# A nanobody against a DUF7606 domain

The surface this nanobody covered was a short helix and the loops around it, on a DUF7606 domain-containing protein from Gammaproteobacteria. All structures and binding changes here were computed, and none was checked by experiment.

Target: MDESTVVRKAVNYNCGHGQRLKVTYGFNKQGLPTYAQAYLSGKTRFMPINLYLSDMVGTTFGDDNNFSLHTAGITSKKYRADIQVQSPSSEIIYKSCSAR

Starting nanobody, numbered sequentially rather than by an antibody scheme: QVQLQESGGGLVQPGGSLRLSCAASGRLSSRSLMSWFRQAPGKEREFVAVAGRGGIGKFYADSVQGRFTVSRDDAKNTVYLQMNSLKPEDTAVYYCAINESGLSWTDFGYWGQGTQVTVSS

Predicted complex (target, then binder):
């Protein structure tokens, strides 16, 4: 099953405090999320899927020692849910982000 | 090092049920995931279901949602897959797998030998 990403989907977000953010999501052949990628704090950050912190209602990319992105459960067919992004220190740096 | 033993596969009619078991020997981390994958003849292996300790990290592939239930007995280091309303399309070798980190799909590093499930009239 170590499915390589076969599809990428980009979403532009409007977030709280007038912020904007673009996120690219990877999905495998089964339509399951594999990573999220975004320009965060001066660099493009790659956040792999975090299966331990994901379930049927929520998908988490990254982990508590790195940047992390939190959203509702997403697939390659439904990936435009609201998101929140945290820094490696667990500070929320983008909140209330809705897909444009 | 972890060893996995699957059991419970067999032949069943469409609409029937089976329950798979997979026991892990050895130490598992607190963030470990135990998962089921399957591979039908001529197809790539695909994810079926996963469970973390205490019910954390539980979810299913769309094709089995509502029909299959994954559960985990942490004291026995055993994961189960209850398969109901079986269809011919569920015919595959079912593999147990463990992800010790609980992270990316690439971290499933321990795999069982598989158990055959055949759904046929």
């Amino acid at each position: 099953m170590d499915e390589s990403t076969v599809v990428r989907k980009a979403v532009n977000y409007n977030c709280g405090h007038g912020q904007r953010l673009k996120v690219t999501y990877g999905f495998n052949k089964q339509g399951l999320p594999t990573y999220a990628q975004a320009y965060l704090s001066g660099k493009t950050r790659f956040m792999p899927i975090n299966l331990y912190l994901s379930d049927m209602v929520g998908t988490t990319f990254g982990d508590d020692n790195n940047f992390s992105l939190h959203t509702a459960g997403i697939t390659s067919k439904k990936y435009r849910a609201d998101i929140q992004v945290q820094s490696p220190s667990s500070e929320i740096i983008y909140k209330s982000c809705s897909a444009r | 090092q972890v060893q996995l033993q699957e059991s419970g596969g067999g032949l069943v009619q469409p609409g029937g049920s089976l329950r798979l078991s997979c026991a892990a020997s050895g130490r598992l981390s607190s963030r470990s995931l135990m998962s089921w994958f399957r591979q039908a003849p001529g197809k790539e292996r695909e994810f079926v279901a996963v469970a973390g300790r205490g019910g954390i990290g539980k979810f299913y592939a769309d094709s089995v949602q509502g029909r299959f239930t994954v559960s985990r007995d942490d004291a026995k280091n055993t994961v189960y897959l209850q398969m109901n309303s079986l269809k011919p399309e569920d015919t595959a070798v079912y593999y147990c797998a463990i992800n010790e980190s609980g992270l990316s799909w690439t971290d499933f590093g321990y795999w069982g030998q598989g158990t055959q499930v055949t759904v046929s009239s």

The target's helix ran from Leu51 to Leu53. The binder's CDR3 lay along the stretch leading into it, while CDR1 and CDR2 closed around the target's Leu51 and Tyr52. Each mutant was compared with its parent, the best design at that point. All edits are to the binder.

## CDR3 and its neighbours

L103W/T106K appeared severely detrimental to predicted binding. In CDR3, Leu103 had only brushed the target, and Thr106 had rested on target Asp2. Lysine might seem a natural partner for that acid, but no reliable pose emerged to show it.

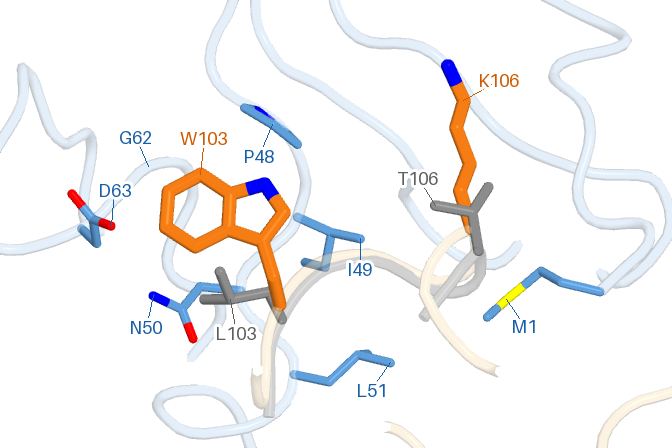
L103W/T106K near target Ile49, Asn50 and Leu51, with old side chains gray, new ones orange and target residues blue. Only one of the repeated predictions is pictured each time, with dashes for its possible hydrogen bonds; only those that persist from model to model count as bonds in the text.

In the model, L33G/L103G left the binder far worse at binding, with no dependable pose. CDR1's Leu33 had packed against target Leu51 and Tyr52. Two glycines probably both stripped hydrophobic surface and loosened the loops.

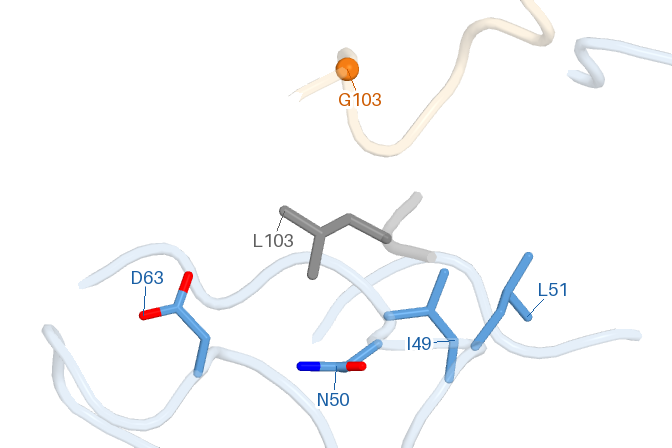
L103G on the parent's pose, beside target Ile49, Asn50, Leu51 and Asp63.

L103E/W105Y sharply lowered predicted binding and left the placement uncertain. Trp105 had packed on target Leu32, Thr34, Ile49 and Leu51 and hydrogen-bonded to the Pro33 backbone. Tyrosine may not span that patch, and Glu103 may have been repelled by target Asp63.

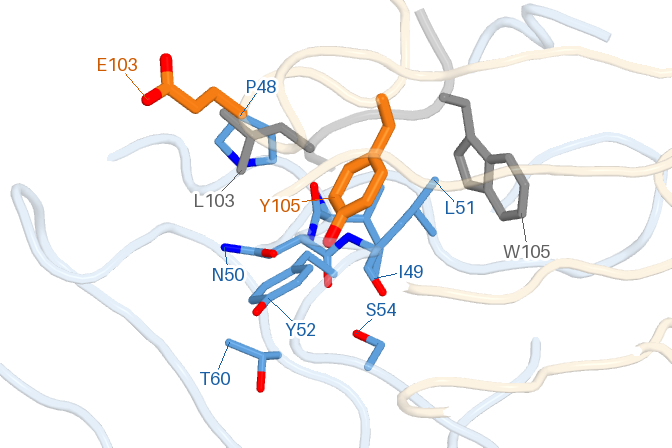
L103E/W105Y on the parent's pose, along target Pro48 to Tyr52.

G102R/S104G greatly impaired modelled binding. The binder's Gly102 had made backbone hydrogen bonds with target Leu51 and Tyr52, and Ser104 with target Ile49. No trustworthy pose remained; added bulk beside added flexibility could have upset this pairing.

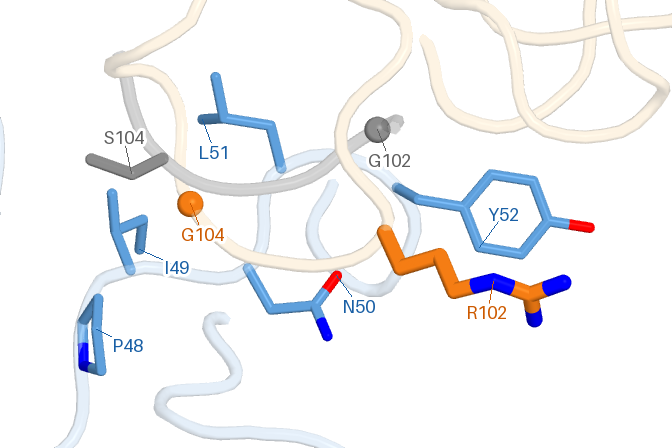
G102R/S104G on the parent's pose, along target Pro48 to Tyr52.

I56N/W105Y made the binder far inferior to the parent in predicted binding, without a settled pose. CDR2's Ile56, which had leaned on target Tyr52, became polar while the tryptophan shrank. Both mutants carrying W105Y fared badly, though neither isolated it.

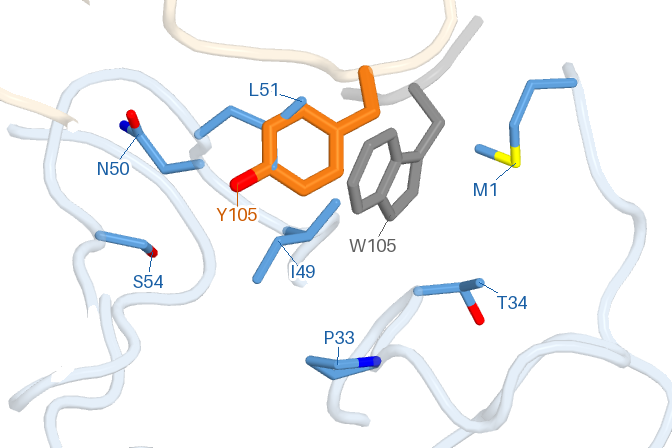
W105Y on the parent's pose, near target Pro33, Thr34, Ile49 and Leu51.

My read on S104W/T106Y was a large predicted loss in affinity. Aromatic rings replaced the small residues facing target Ile49 and Asp2. They may have crowded Trp105 between them, but the pose was too uncertain to tell.

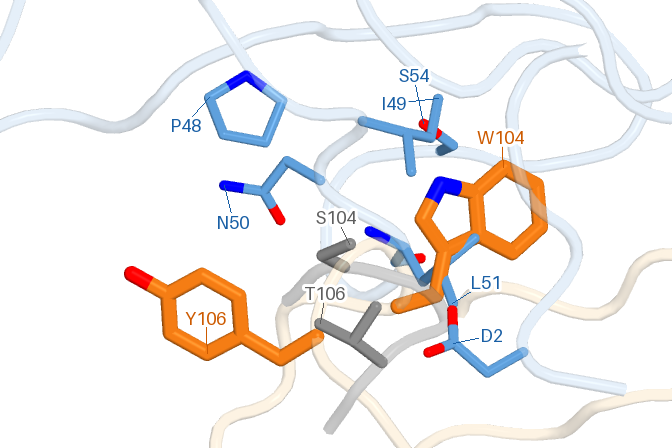
S104W/T106Y on the parent's pose, near target Asp2, Ile49 and Leu51.

## CDR2 and the loops flanking the helix

I56G/G57L appeared strongly detrimental in the prediction. Leu57 packed on target Ser54 and Asp55, which glycine had not, and the binder's Phe59 reached target Leu32. Position 56, however, lost its hold on target Tyr52, and the new contacts apparently did not compensate.

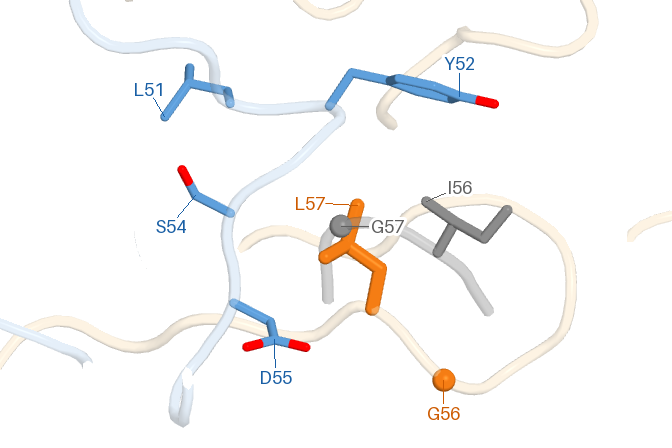
I56G/G57L beside target Leu51, Tyr52, Ser54 and Asp55.

F59N/L103T left the modelled binder much worse at binding, with no credible pose. Phe59 had covered target Leu51, Asp55 and Met56. A small polar amide was probably a poor substitute there, although Thr103 may have contributed.

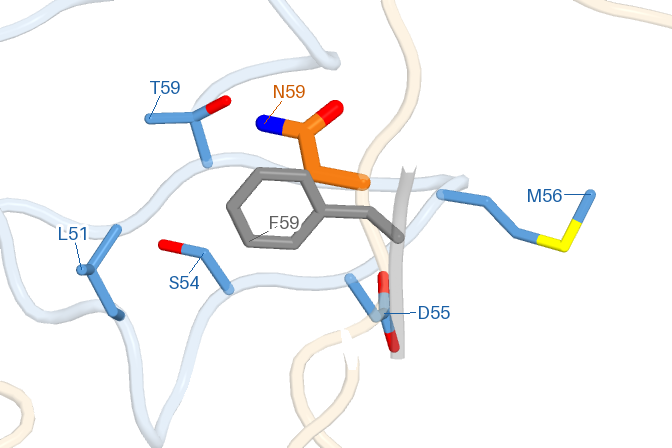
F59N near target Leu51, Asp55 and Met56.

G57A/G102D lowered predicted binding steeply and shifted the pose. Ala57 made little contact, while Asp102 packed on target Tyr52 but kept a backbone bond only to Leu51. The binder also lost the contacts of Phe47 with target Gln30, Trp105 with Thr34 and Phe108 with Leu51, suggesting that a side chain at 102 pried it out of position.

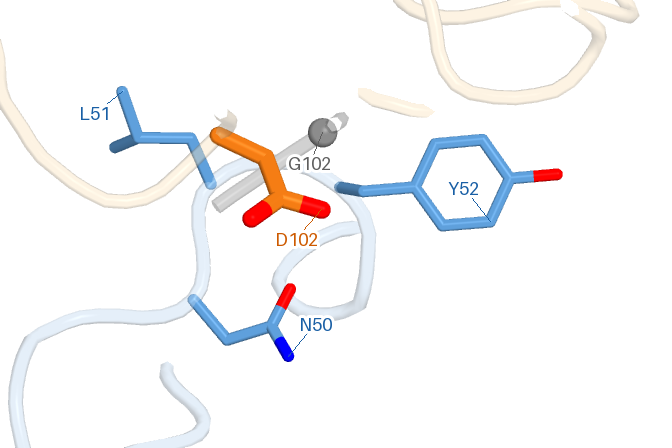
G102D beside target Asn50, Leu51 and Tyr52.

F59V/S104W badly impaired computed binding and gave no firm pose. Valine offered less reach toward target Asp55 and Met56, and tryptophan again put bulk where serine had paired with target Ile49. Either could have been responsible.

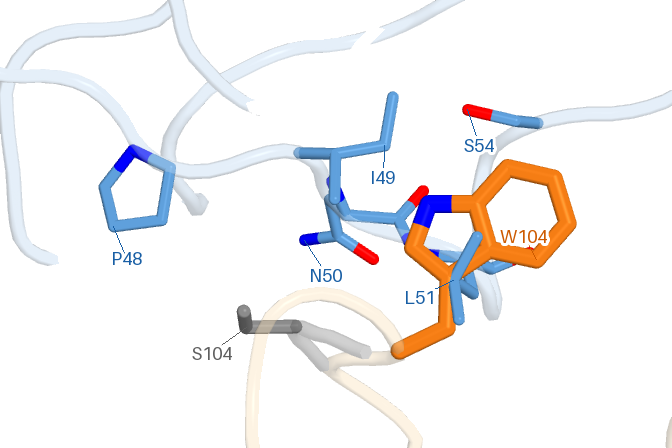
S104W on the parent's pose, near target Pro48, Ile49 and Leu51.

I56A/F59L made the binder superior to the parent in predicted binding. Ala56 still packed on target Tyr52, and Leu59 kept target Asp55 and Met56 while releasing Leu51. Smaller hydrophobic side chains may have let CDR2 settle more comfortably, though the contacts alone did not explain the gain. This mutant became the parent.

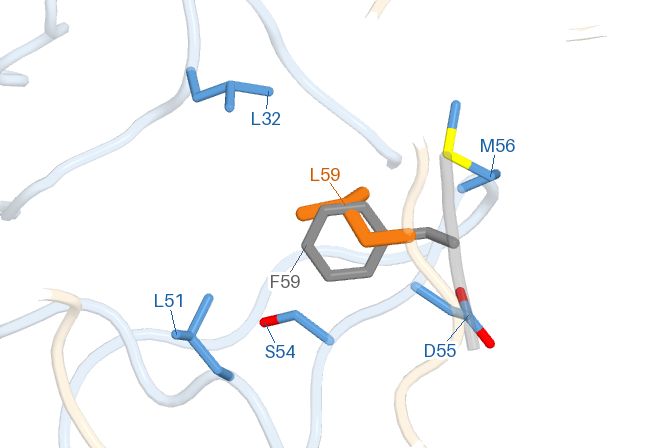
F59L near target Leu32, Leu51, Asp55 and Met56.

## Around target Tyr52

My read on R31W/A56I was a steep drop in predicted affinity, with no reliable pose. CDR1's Arg31 and CDR2's Ala56 had both packed on target Tyr52. Isoleucine had been accommodated in the starting design, so the bulky, uncharged tryptophan was the likelier cause.

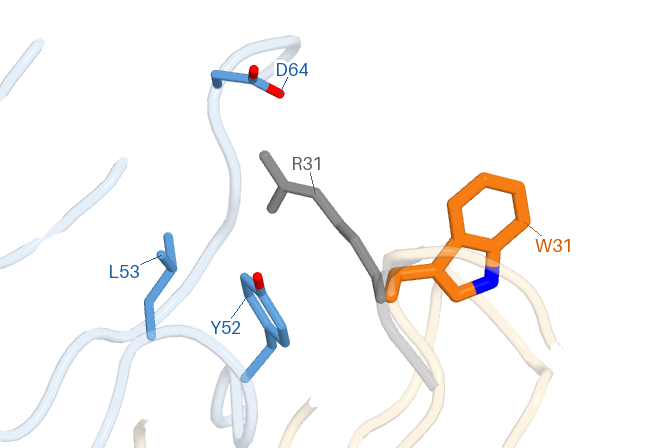
R31W on the parent's pose, near target Tyr52, Leu53 and Asp64.

K58R/G102V appeared highly detrimental to modelled binding. Arg58 lost the backbone bond that lysine had made with target Met56. Val102, like aspartate before it, pressed on target Tyr52 and gave up the backbone bond to it. A new contact between Leu103 and target Pro48 was apparently little help.

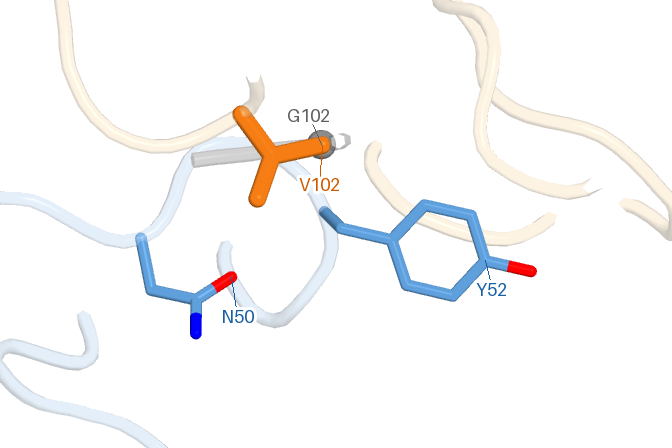
G102V beside target Asn50 and Tyr52.

In the model, G57F/F108Y left the binder far worse at binding and without a convincing pose. Gly57 had sat close to the helix, perhaps with no room for a ring. Tyr108 added a hydroxyl to the CDR3 ring that had packed on target Leu51.

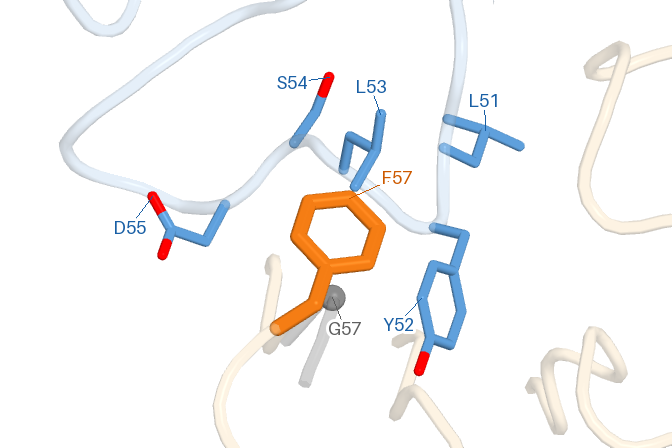
G57F on the parent's pose, along target Leu51 to Asp55.

L103Y/S104P lowered predicted binding, though less drastically. Tyr103 packed along target Pro48 to Asn50 and hydrogen-bonded to Asn50, Asp63 and the Gly62 backbone, while Pro104 packed on target Ile49 and Leu51. The pose shifted, adding contacts around the helix but separating Leu33 from target Tyr52, Lys58 from Met56 and Leu59 from Asp55. Richer local contacts seemingly cost fit elsewhere.

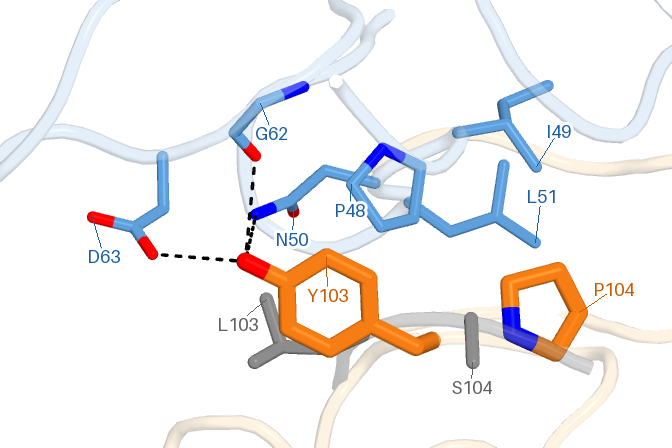
L103Y/S104P near target Pro48, Ile49, Asn50, Gly62 and Asp63.

## The helix and the loop through target Met56

L59R/G102T heavily impaired predicted binding, leaving no dependable pose. Arginine might have paired with target Asp55, but it replaced a leucine suited to target Met56. Threonine also put a branched side chain at the closely paired position 102.

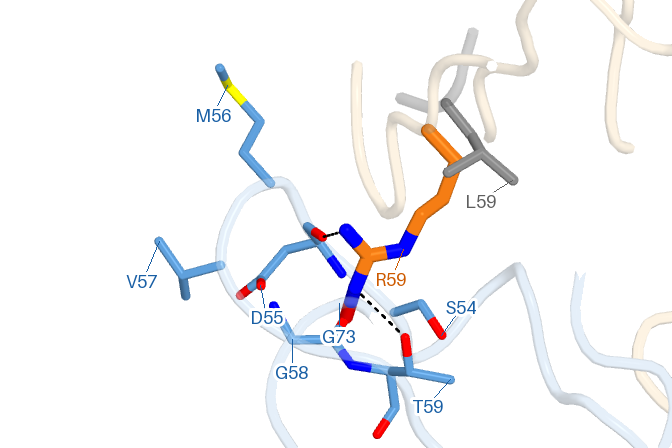
L59R near target Ser54, Asp55 and Met56.

R31V/R53D made the binder far inferior to the parent in computed binding, with its placement unresolved. Arg31 had packed on target Tyr52, which CDR2's Arg53 only grazed. Removing two positive charges and adding a negative one probably suited this aspartate-rich surface poorly.

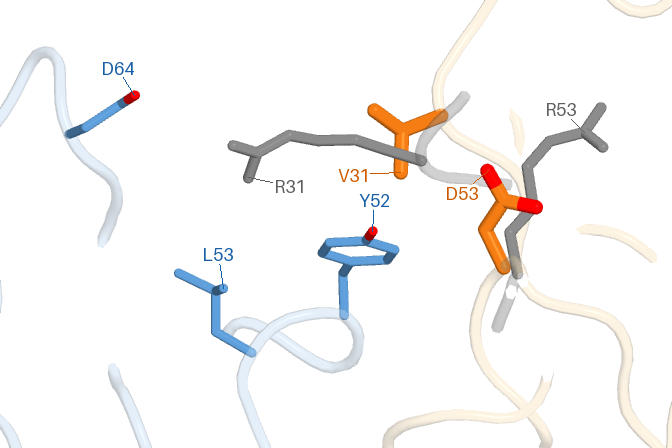
R31V/R53D on the parent's pose, near target Tyr52, Leu53 and Asp64.

My read on A56M/K58R was a gain in predicted affinity. The binder's Met56 packed on target Tyr52, and Arg58 kept the backbone bond to target Met56. Backbone bonds also formed from Gly57 to target Tyr52 and from Ser104 to target Ile49, the latter restoring a starting contact. Flexible methionine may have fitted the ring well, though the two edits were not separated. Both were carried forward, and K58R's presence here pointed to G102V as the earlier problem.

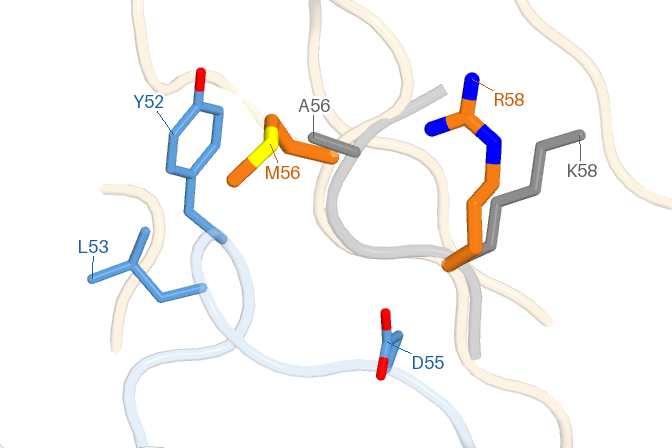
A56M/K58R near target Tyr52, Leu53 and Asp55.

G102A/L103K appeared very detrimental to predicted binding. Even with just a methyl group, position 102 lost its backbone bond to target Tyr52, and Lys103 gave up leucine's packing on target Asn50. The contacts of Ser104 with target Ile49, Trp105 with Thr34 and Phe108 with Leu51 went too, as though CDR3 had lifted away.

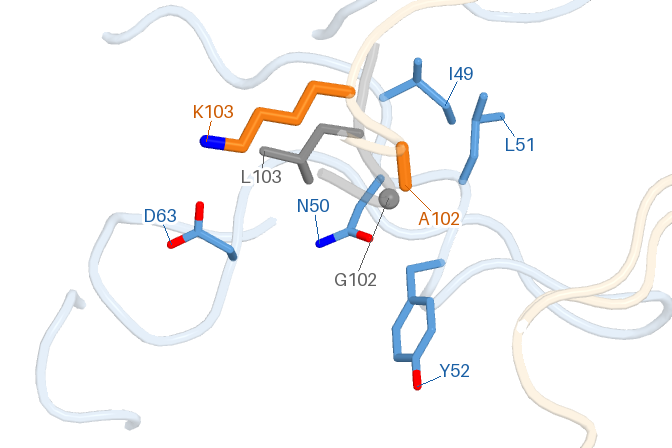
G102A/L103K near target Ile49 to Tyr52 and Asp63.

## What the target wants

The best design was the A56M/K58R mutant, which differed from the start by I56M/K58R/F59L, all in CDR2. It was predicted to bind far better than the starting nanobody, with a confidently modelled interface.

Final nanobody: QVQLQESGGGLVQPGGSLRLSCAASGRLSSRSLMSWFRQAPGKEREFVAVAGRGGMGRLYADSVQGRFTVSRDDAKNTVYLQMNSLKPEDTAVYYCAINESGLSWTDFGYWGQGTQVTVSS

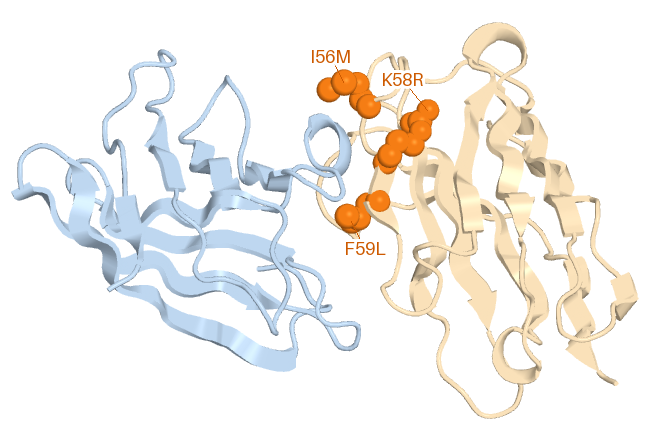
The final complex, with the target pale blue, the binder pale orange and the changed side chains as orange spheres.

The predictions favored enclosing target Leu51 and Tyr52 with the binder's Leu33, Met56, Phe108 and the long side chain of Arg31. They favored Trp105 across target Leu32, Thr34 and Leu51, and a medium-sized hydrophobe, leucine, at binder position 59 against target Asp55 and Met56. The framework completed the rim, with Glu44 salt-bridged to target Lys29, Glu46 and Phe47 at target Gln30, and Tyr60 and Gln65 on target Met56.

Backbone pairing seemed just as important, and the predictions favored glycine at binder positions 57 and 102, serine at 104, and lysine or arginine at 58. They disfavored mutants that put any tested side chain on either glycine, placed bulk at 104, replaced Leu103 or Trp105, made 56 or 59 polar, or removed Arg31. Because every mutant carried two edits, these preferences remain inferences, with the most consistent support for keeping Gly102.